# Designing a minibinder for a DUF3077 domain-containing protein

How do you cover a surface that is part oil and part salt? The helical site on this DUF3077 domain-containing protein mixes valines and leucines with acidic side chains, a histidine and a lysine. Nonpolar groups gain from being buried, while charged ones pay for the water they lose unless they find a partner.

The target sequence: MTKIVPDPPPTTQTSTTFGSCNGSHDPLFAVRAGVSSEDALVHASVLLKSAYQTNAHACDMVNEEVRGLLWATEQSLEMSLALVEALLDEVEARSATAAVLRRTQQAEQASVKS

The starting design, a helical minibinder of 64 residues: SISYLKNYAEAIKPDIEQGDVKSAKRALKLLKKMLKGFEDGSEEEKEIIRQMIKDLEEFLAENS

A model of the two together, with the target as the first chain:
Amino acid sequence: MTKIVPDPPPTTQTSTTFGSCNGSHDPLFAVRAGVSSEDALVHASVLLKSAYQTNAHACDMVNEEVRGLLWATEQSLEMSLALVEALLDEVEARSATAAVLRRTQQAEQASVKS
Amino acid sequence: SISYLKNYAEAIKPDIEQGDVKSAKRALKLLKKMLKGFEDGSEEEKEIIRQMIKDLEEFLAENS
Repeated sequence: MTKIVPDPPPTTQTSTTFGSCNGSHDPLFAVRAGVSSEDALVHASVLLKSAYQTNAHACDMVNEEVRGLLWATEQSLEMSLALVEALLDEVEARSATAAVLRRTQQAEQASVKS
Repeated sequence: SISYLKNYAEAIKPDIEQGDVKSAKRALKLLKKMLKGFEDGSEEEKEIIRQMIKDLEEFLAENS
């Protein structure tokens, strides 16, 4: 018996550790081998926002020459975040489309039986 | 760690303050998964995660 089901969302194929504090505790992401691409991208977006805030704070503490370098870093962080958010939009759109298609197929199958 | 989670909390504050509902929903979903998978974490770490979830849920209740 063969069913038509949507493929599961992509997951990471390798284990990557992050969220550790010099190995002082278990990583927050102990389920790393099963982390969805969506979850990994959300985590990356929060880390990029954190770096952005740290960089912005540093801008108030340095001379103008160094501040110029930090503004370049800020632009790279903003662009990286925009790319991650675009990927998140795509991943979320694919998940929503798959869910709609599955519900539509189930409704059509029920209608044919009646 | 505590400092890692506090940095997370600081990273989501602008989303709430600027009314970024999309980013708040994404963060809320991830934090709930993190809390479930963080059974061996300290209670202090879990409480930081719970506070972030509470703040996001309150924001979303008012803006969704």

All structures and effects described here come from computation, not from experiment. At the start, the binder's first helix runs past target His43, Val46, Lys49 and Gln53, and its second crosses target Val42 and the acids around it. Every mutation is in the binder, and each mutant is made from, and compared with, the best design so far.

1. Asn7 to His, Tyr8 to Gln and Glu10 to Leu are together expected to reduce affinity. Tyr8 had hydrogen-bonded to target His43 and rested against target Val46, while Asn7 grazed target Ser50 and the Glu10 backbone bonded to target Gln53. The mutant cannot be placed reliably on the target, so the lost aromatic ring is only a possible cause.

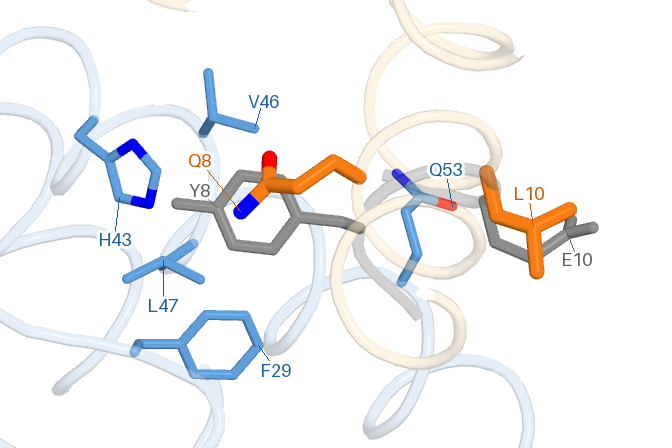
Tyr8 to Gln and Glu10 to Leu near target His43, Val46 and Gln53, with old side chains gray, new ones orange and target residues blue. Throughout, dashed lines are the polar contacts of just the one model drawn; only those that persist from model to model count as bonds in the text.

2. Ile2 to Leu, Ala27 to Val and Glu39 to Pro are predicted to be beneficial, and all are carried forward. Positions 2 and 39 make no lasting contact before or after. In the second helix, Ala27 only brushed target Val42, whereas valine also reaches target Val46. A better nonpolar fit is plausible, though this mutant cannot separate the three changes.

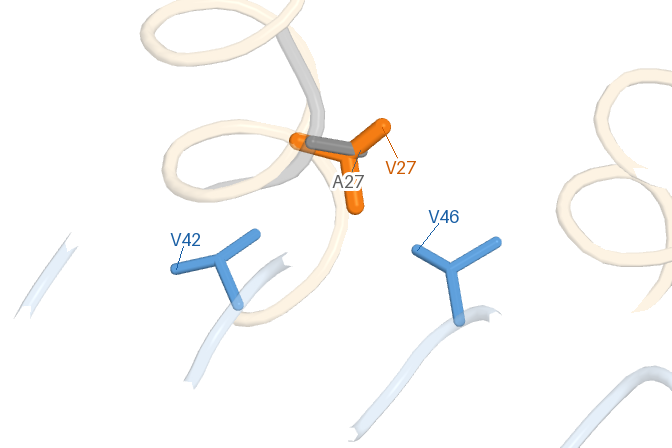
Ala27 to Val beside target Val42 and Val46.

3. With Arg26 to Tyr, Leu30 to Tyr and Lys33 to Ile, the design is predicted to bind far more weakly. These second-helix residues had matched the surface opposite: Arg26 formed salt bridges with target Asp89 and Glu92, Lys33 paired with target Asp39, and Leu30 covered target Asp39, Val42 and His43. No convincing complex emerges, perhaps because the acids lose their positive partners.

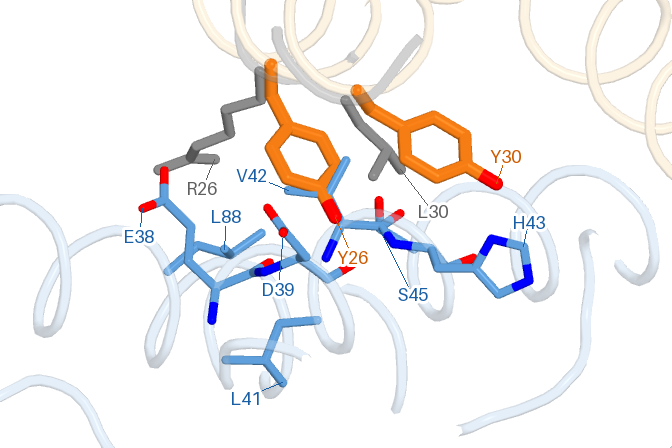
Arg26 to Tyr and Leu30 to Tyr, overlaid on the earlier pose, near target Asp39, Val42, His43 and Leu88.

4. Asn7 to Gln, Tyr8 to Trp and Arg26 to His are computed to be strongly unfavorable. The binder's position becomes uncertain. Histidine is short and mostly uncharged, so it probably cannot replace arginine against target Asp89 and Glu92, and tryptophan may not reproduce tyrosine's hydrogen bond to target His43.

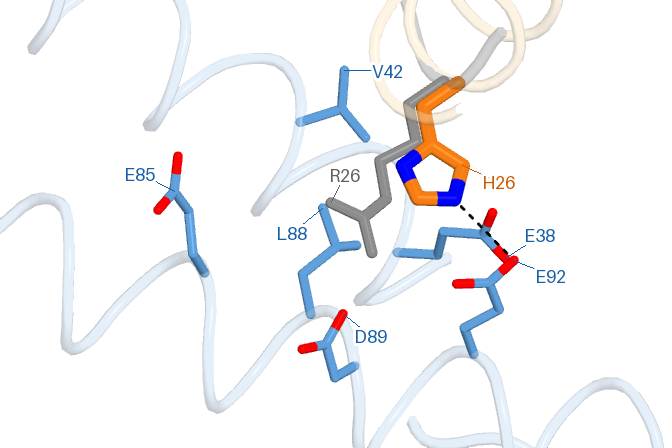
Arg26 to His near target Val42, Leu88, Asp89 and Glu92.

5. Changing Asn7 to Ala, Glu10 to Lys and Asp15 to Pro is predicted to be deleterious. Positions 7 and 10 lose their light contacts, and Pro15 leans on target Lys49 where aspartate had made a salt bridge. Proline may also strain the first helix. New interactions, including binder Asp20 with target Lys49 and binder Gln18 with target Gln53, apparently do not compensate.

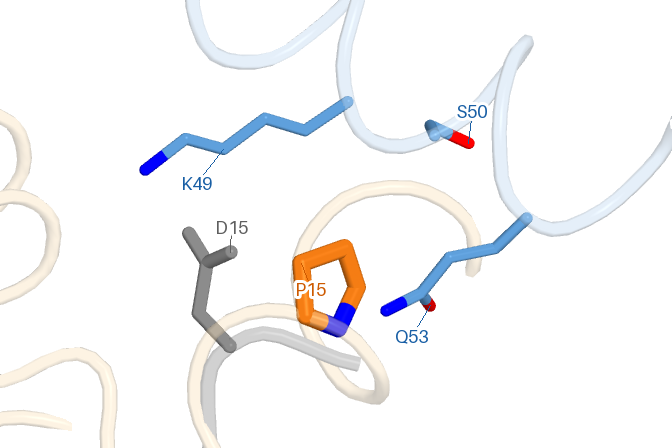
Asp15 to Pro near target Lys49, Ser50 and Gln53, with the old binder overlaid on the new pose.

6. Glu10 to Leu, Asp15 to Gln and Arg26 to Asn are expected to reduce affinity sharply. Neutral amides replace both the acid that paired with target Lys49 and the base that paired with target Asp89 and Glu92. Lost charge pairing on both helices is a reasonable explanation, but there is no dependable structure to check it against.

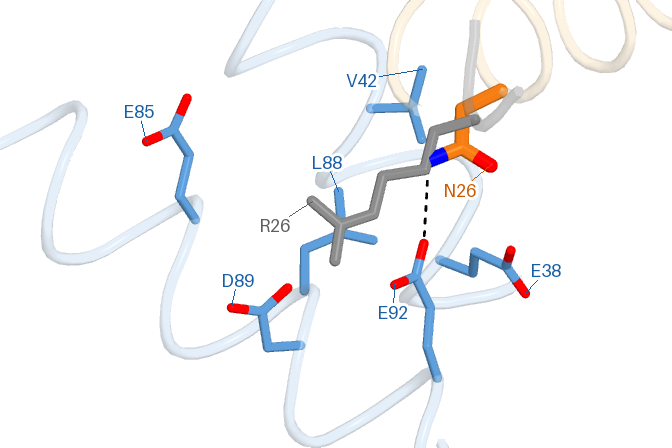
Arg26 to Asn near target Val42, Leu88, Asp89 and Glu92.

7. Pro14 to Met is expected to enhance affinity greatly, and it is kept. Proline touched only target Gln53, while the long, flexible methionine lies against target Lys49, Tyr52 and Gln53. The binder also shifts: its Asn7 now meets target Leu47 and hydrogen-bonds to target Ser50, as its Tyr4 leaves target Phe29 and its Ala11 leaves target Ser50. The gain could come from added packing, from relieving the first helix of a proline, or both.

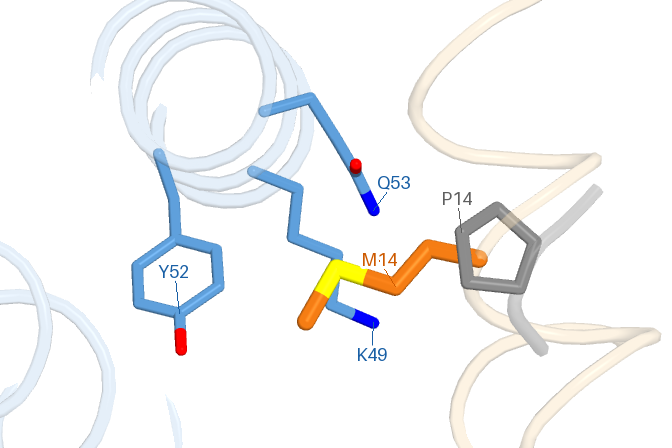
Pro14 to Met beside target Lys49, Tyr52 and Gln53.

8. The mutant with Ser1 to Trp, Arg26 to Met and Leu30 to Ser is predicted to bind much more weakly. It finds no well-defined position. Ser1 had no regular contact, so suspicion falls on the second helix: methionine cannot form arginine's salt bridges, and serine offers little to cover target Val42 and His43.

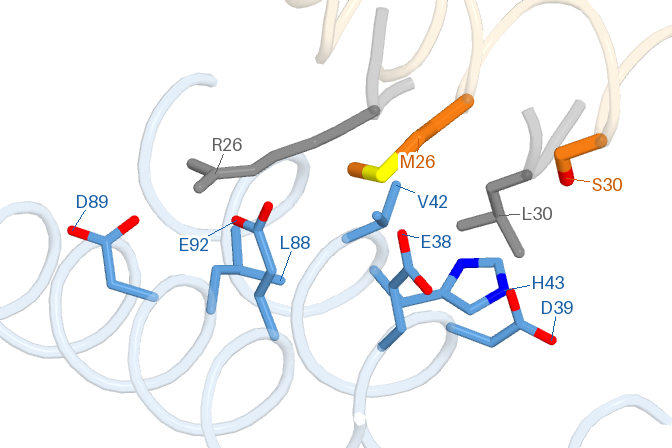
Arg26 to Met and Leu30 to Ser near target Val42, His43, Asp89 and Glu92.

9. Ser23 to Gly is predicted to be neutral and is not adopted here. A hydrogen bond from the second helix to target Lys49 gives way to a glancing contact. That bond seems to be worth little, possibly because the lysine already has a charged partner in binder Asp15.

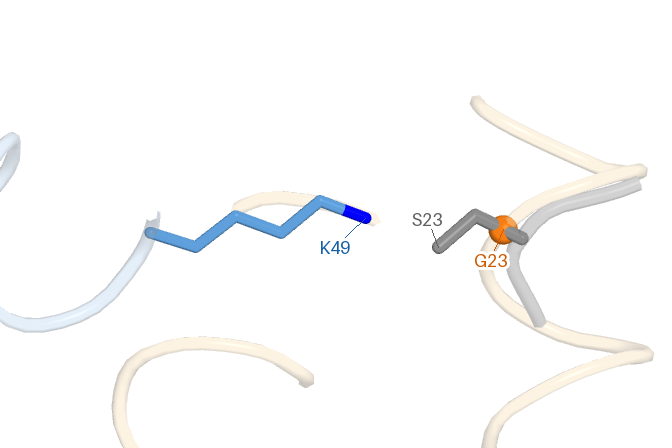
Ser23 to Gly beside target Lys49.

10. Arg26 to Pro, Leu30 to Glu and Glu45 to Arg are computed to be highly unfavorable. No trustworthy complex results. Proline removes the salt bridges to target Asp89 and Glu92 and may distort the second helix, while Glu30 would put a negative charge beside target Asp39. Glu45, in the third helix, had no stable contact to lose.

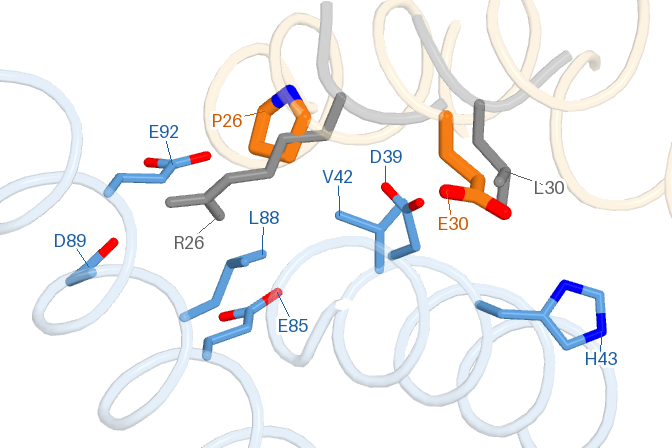
Arg26 to Pro and Leu30 to Glu near target Asp39, Val42, Asp89 and Glu92.

11. Returning Val27 to Ala is predicted to be strongly deleterious. Valine only skims target Val42 and Val46, yet without it the binder can no longer be placed with confidence. This singles out Val27 as important in the current design, although the starting design managed with alanine. Such light contacts do not explain the size of the effect; valine may also brace the binder's own helices.

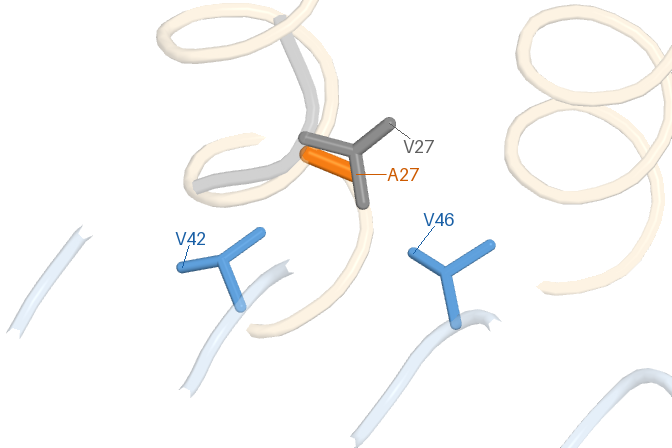
Val27 to Ala beside target Val42 and Val46.

12. Ser1 to Asp, Lys22 to Pro and Phe38 to Tyr are expected to leave affinity about the same, and are set aside. The salt bridge from Lys22 to target Asp89 disappears, Tyr38 in the loop just reaches target Arg32, and position 1 stays unengaged. The bridge looks dispensable, perhaps because binder Arg26 serves the same acid.

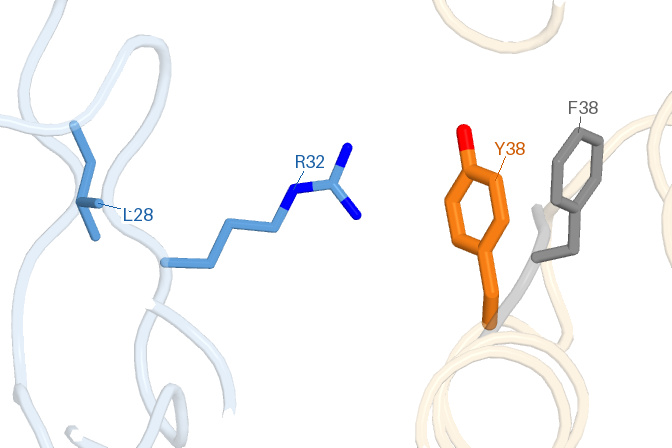
Phe38 to Tyr near target Leu28 and Arg32.

13. Ser42 to Asn is computed to be neither favorable nor unfavorable, so serine stays. This loop position goes from no consistent contact to a faint one with target Ser24, presumably too marginal to matter.

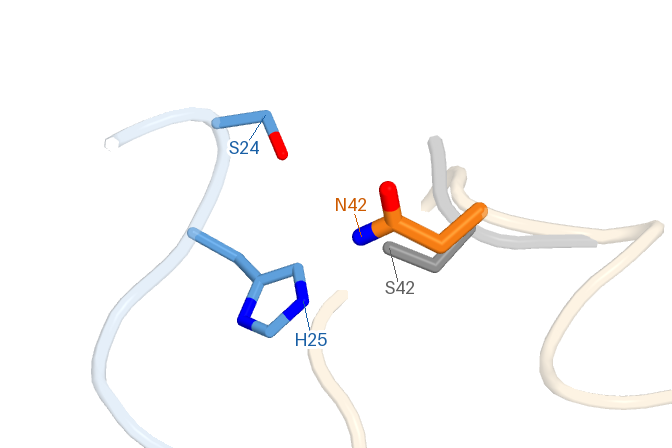
Ser42 to Asn near target Ser24 and His25.

14. With Ser3 to Glu, Ser23 to Gly and Phe38 to Met, the mutant is predicted to bind more tightly and becomes the best design so far. The contacts do not explain why: positions 3 and 38 hold no steady contact either way, and Gly23 again gives up the hydrogen bond to target Lys49. Since Gly23 alone was neutral, the gain probably involves one or both of the other mutations.

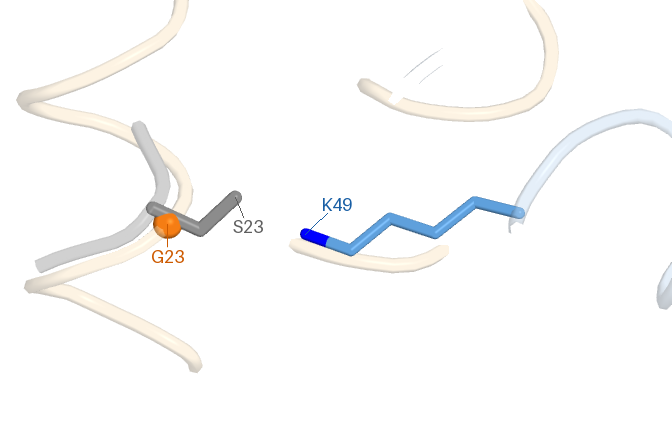
Ser23 to Gly, with target Lys49 alongside.

15. Met14 to Ala, Met38 to Glu and Pro39 to Glu are predicted to be neutral overall and are not retained. Ala14 keeps contact with target Gln53 but loses target Lys49 and Tyr52. In the binder's loop, Glu38 settles against target Leu28 while Glu39 stays clear. Either the loop changes offset the lost packing, or much of the earlier gain at position 14 came from removing proline.

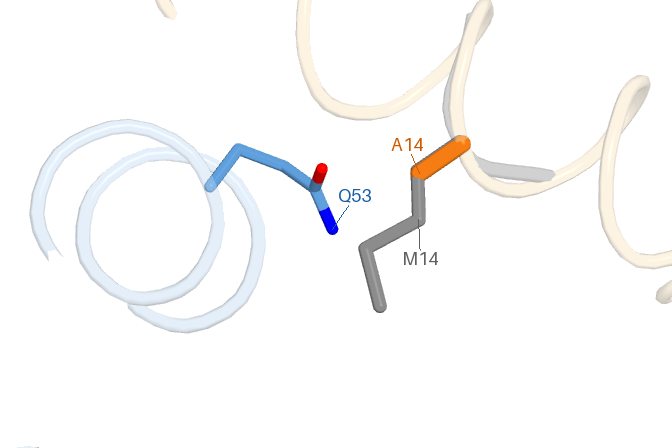
Met14 to Ala beside target Gln53, with the old binder overlaid on the new pose.

16. Glu17 to Gln, Lys22 to Arg and Leu30 to Asn are expected to reduce affinity. Position 17 still grazes target Gln53, and Arg22 adds a salt bridge to target Glu92. Asn30, however, keeps only target Val42, losing target Asp39 and His43. Binder Glu10, Asp20 and Arg26 also lose interactions with target Ser50, Lys49 and Val42, respectively. The added bridge, and a hydrogen bond from binder Tyr4 to target His43, seem insufficient to repay these losses.

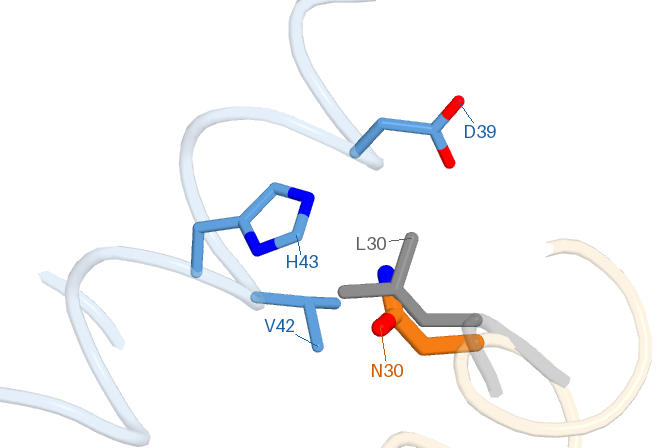
Leu30 to Asn beside target Asp39, Val42 and His43.

The best design overall is mutant 14, which is predicted to bind far more tightly than the start and has a confidently modelled interface. It carries Ile2 to Leu, Ser3 to Glu, Pro14 to Met, Ser23 to Gly, Ala27 to Val, Phe38 to Met and Glu39 to Pro.

Its sequence: SLEYLKNYAEAIKMDIEQGDVKGAKRVLKLLKKMLKGMPDGSEEEKEIIRQMIKDLEEFLAENS

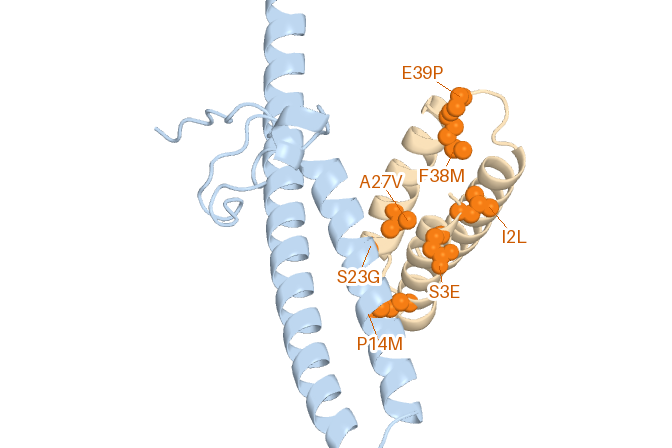
The final complex, with the target pale blue, the binder pale orange and side chains that differ from the start as orange spheres.

For this target, the predictions favor two helices that cover the nonpolar patch and pair the charges around it. On the binder's second helix, that means Val27 and Leu30 over target Val42, a long positive side chain at 26 for target Asp89 and Glu92, and lysines at 29 and 33 for target Glu38 and Asp39. Every mutant lacking Arg26 fares far worse, although it is never changed alone. The polar contacts at binder positions 22 and 23 look optional.

On the first helix, the favored design sets Tyr8 against target His43 and Val46, offers Asn7 and Glu10 as hydrogen-bond partners for target Ser50, and meets target Lys49 with Asp15, helped by Asp20 in the adjoining loop. Position 14 suits a helix-friendly residue such as methionine, and alanine may suffice. The predictions argue against proline at 14 and alanine at 27 and, less directly, against removing the charge at 15 or 26 or putting a polar side chain in place of Leu30.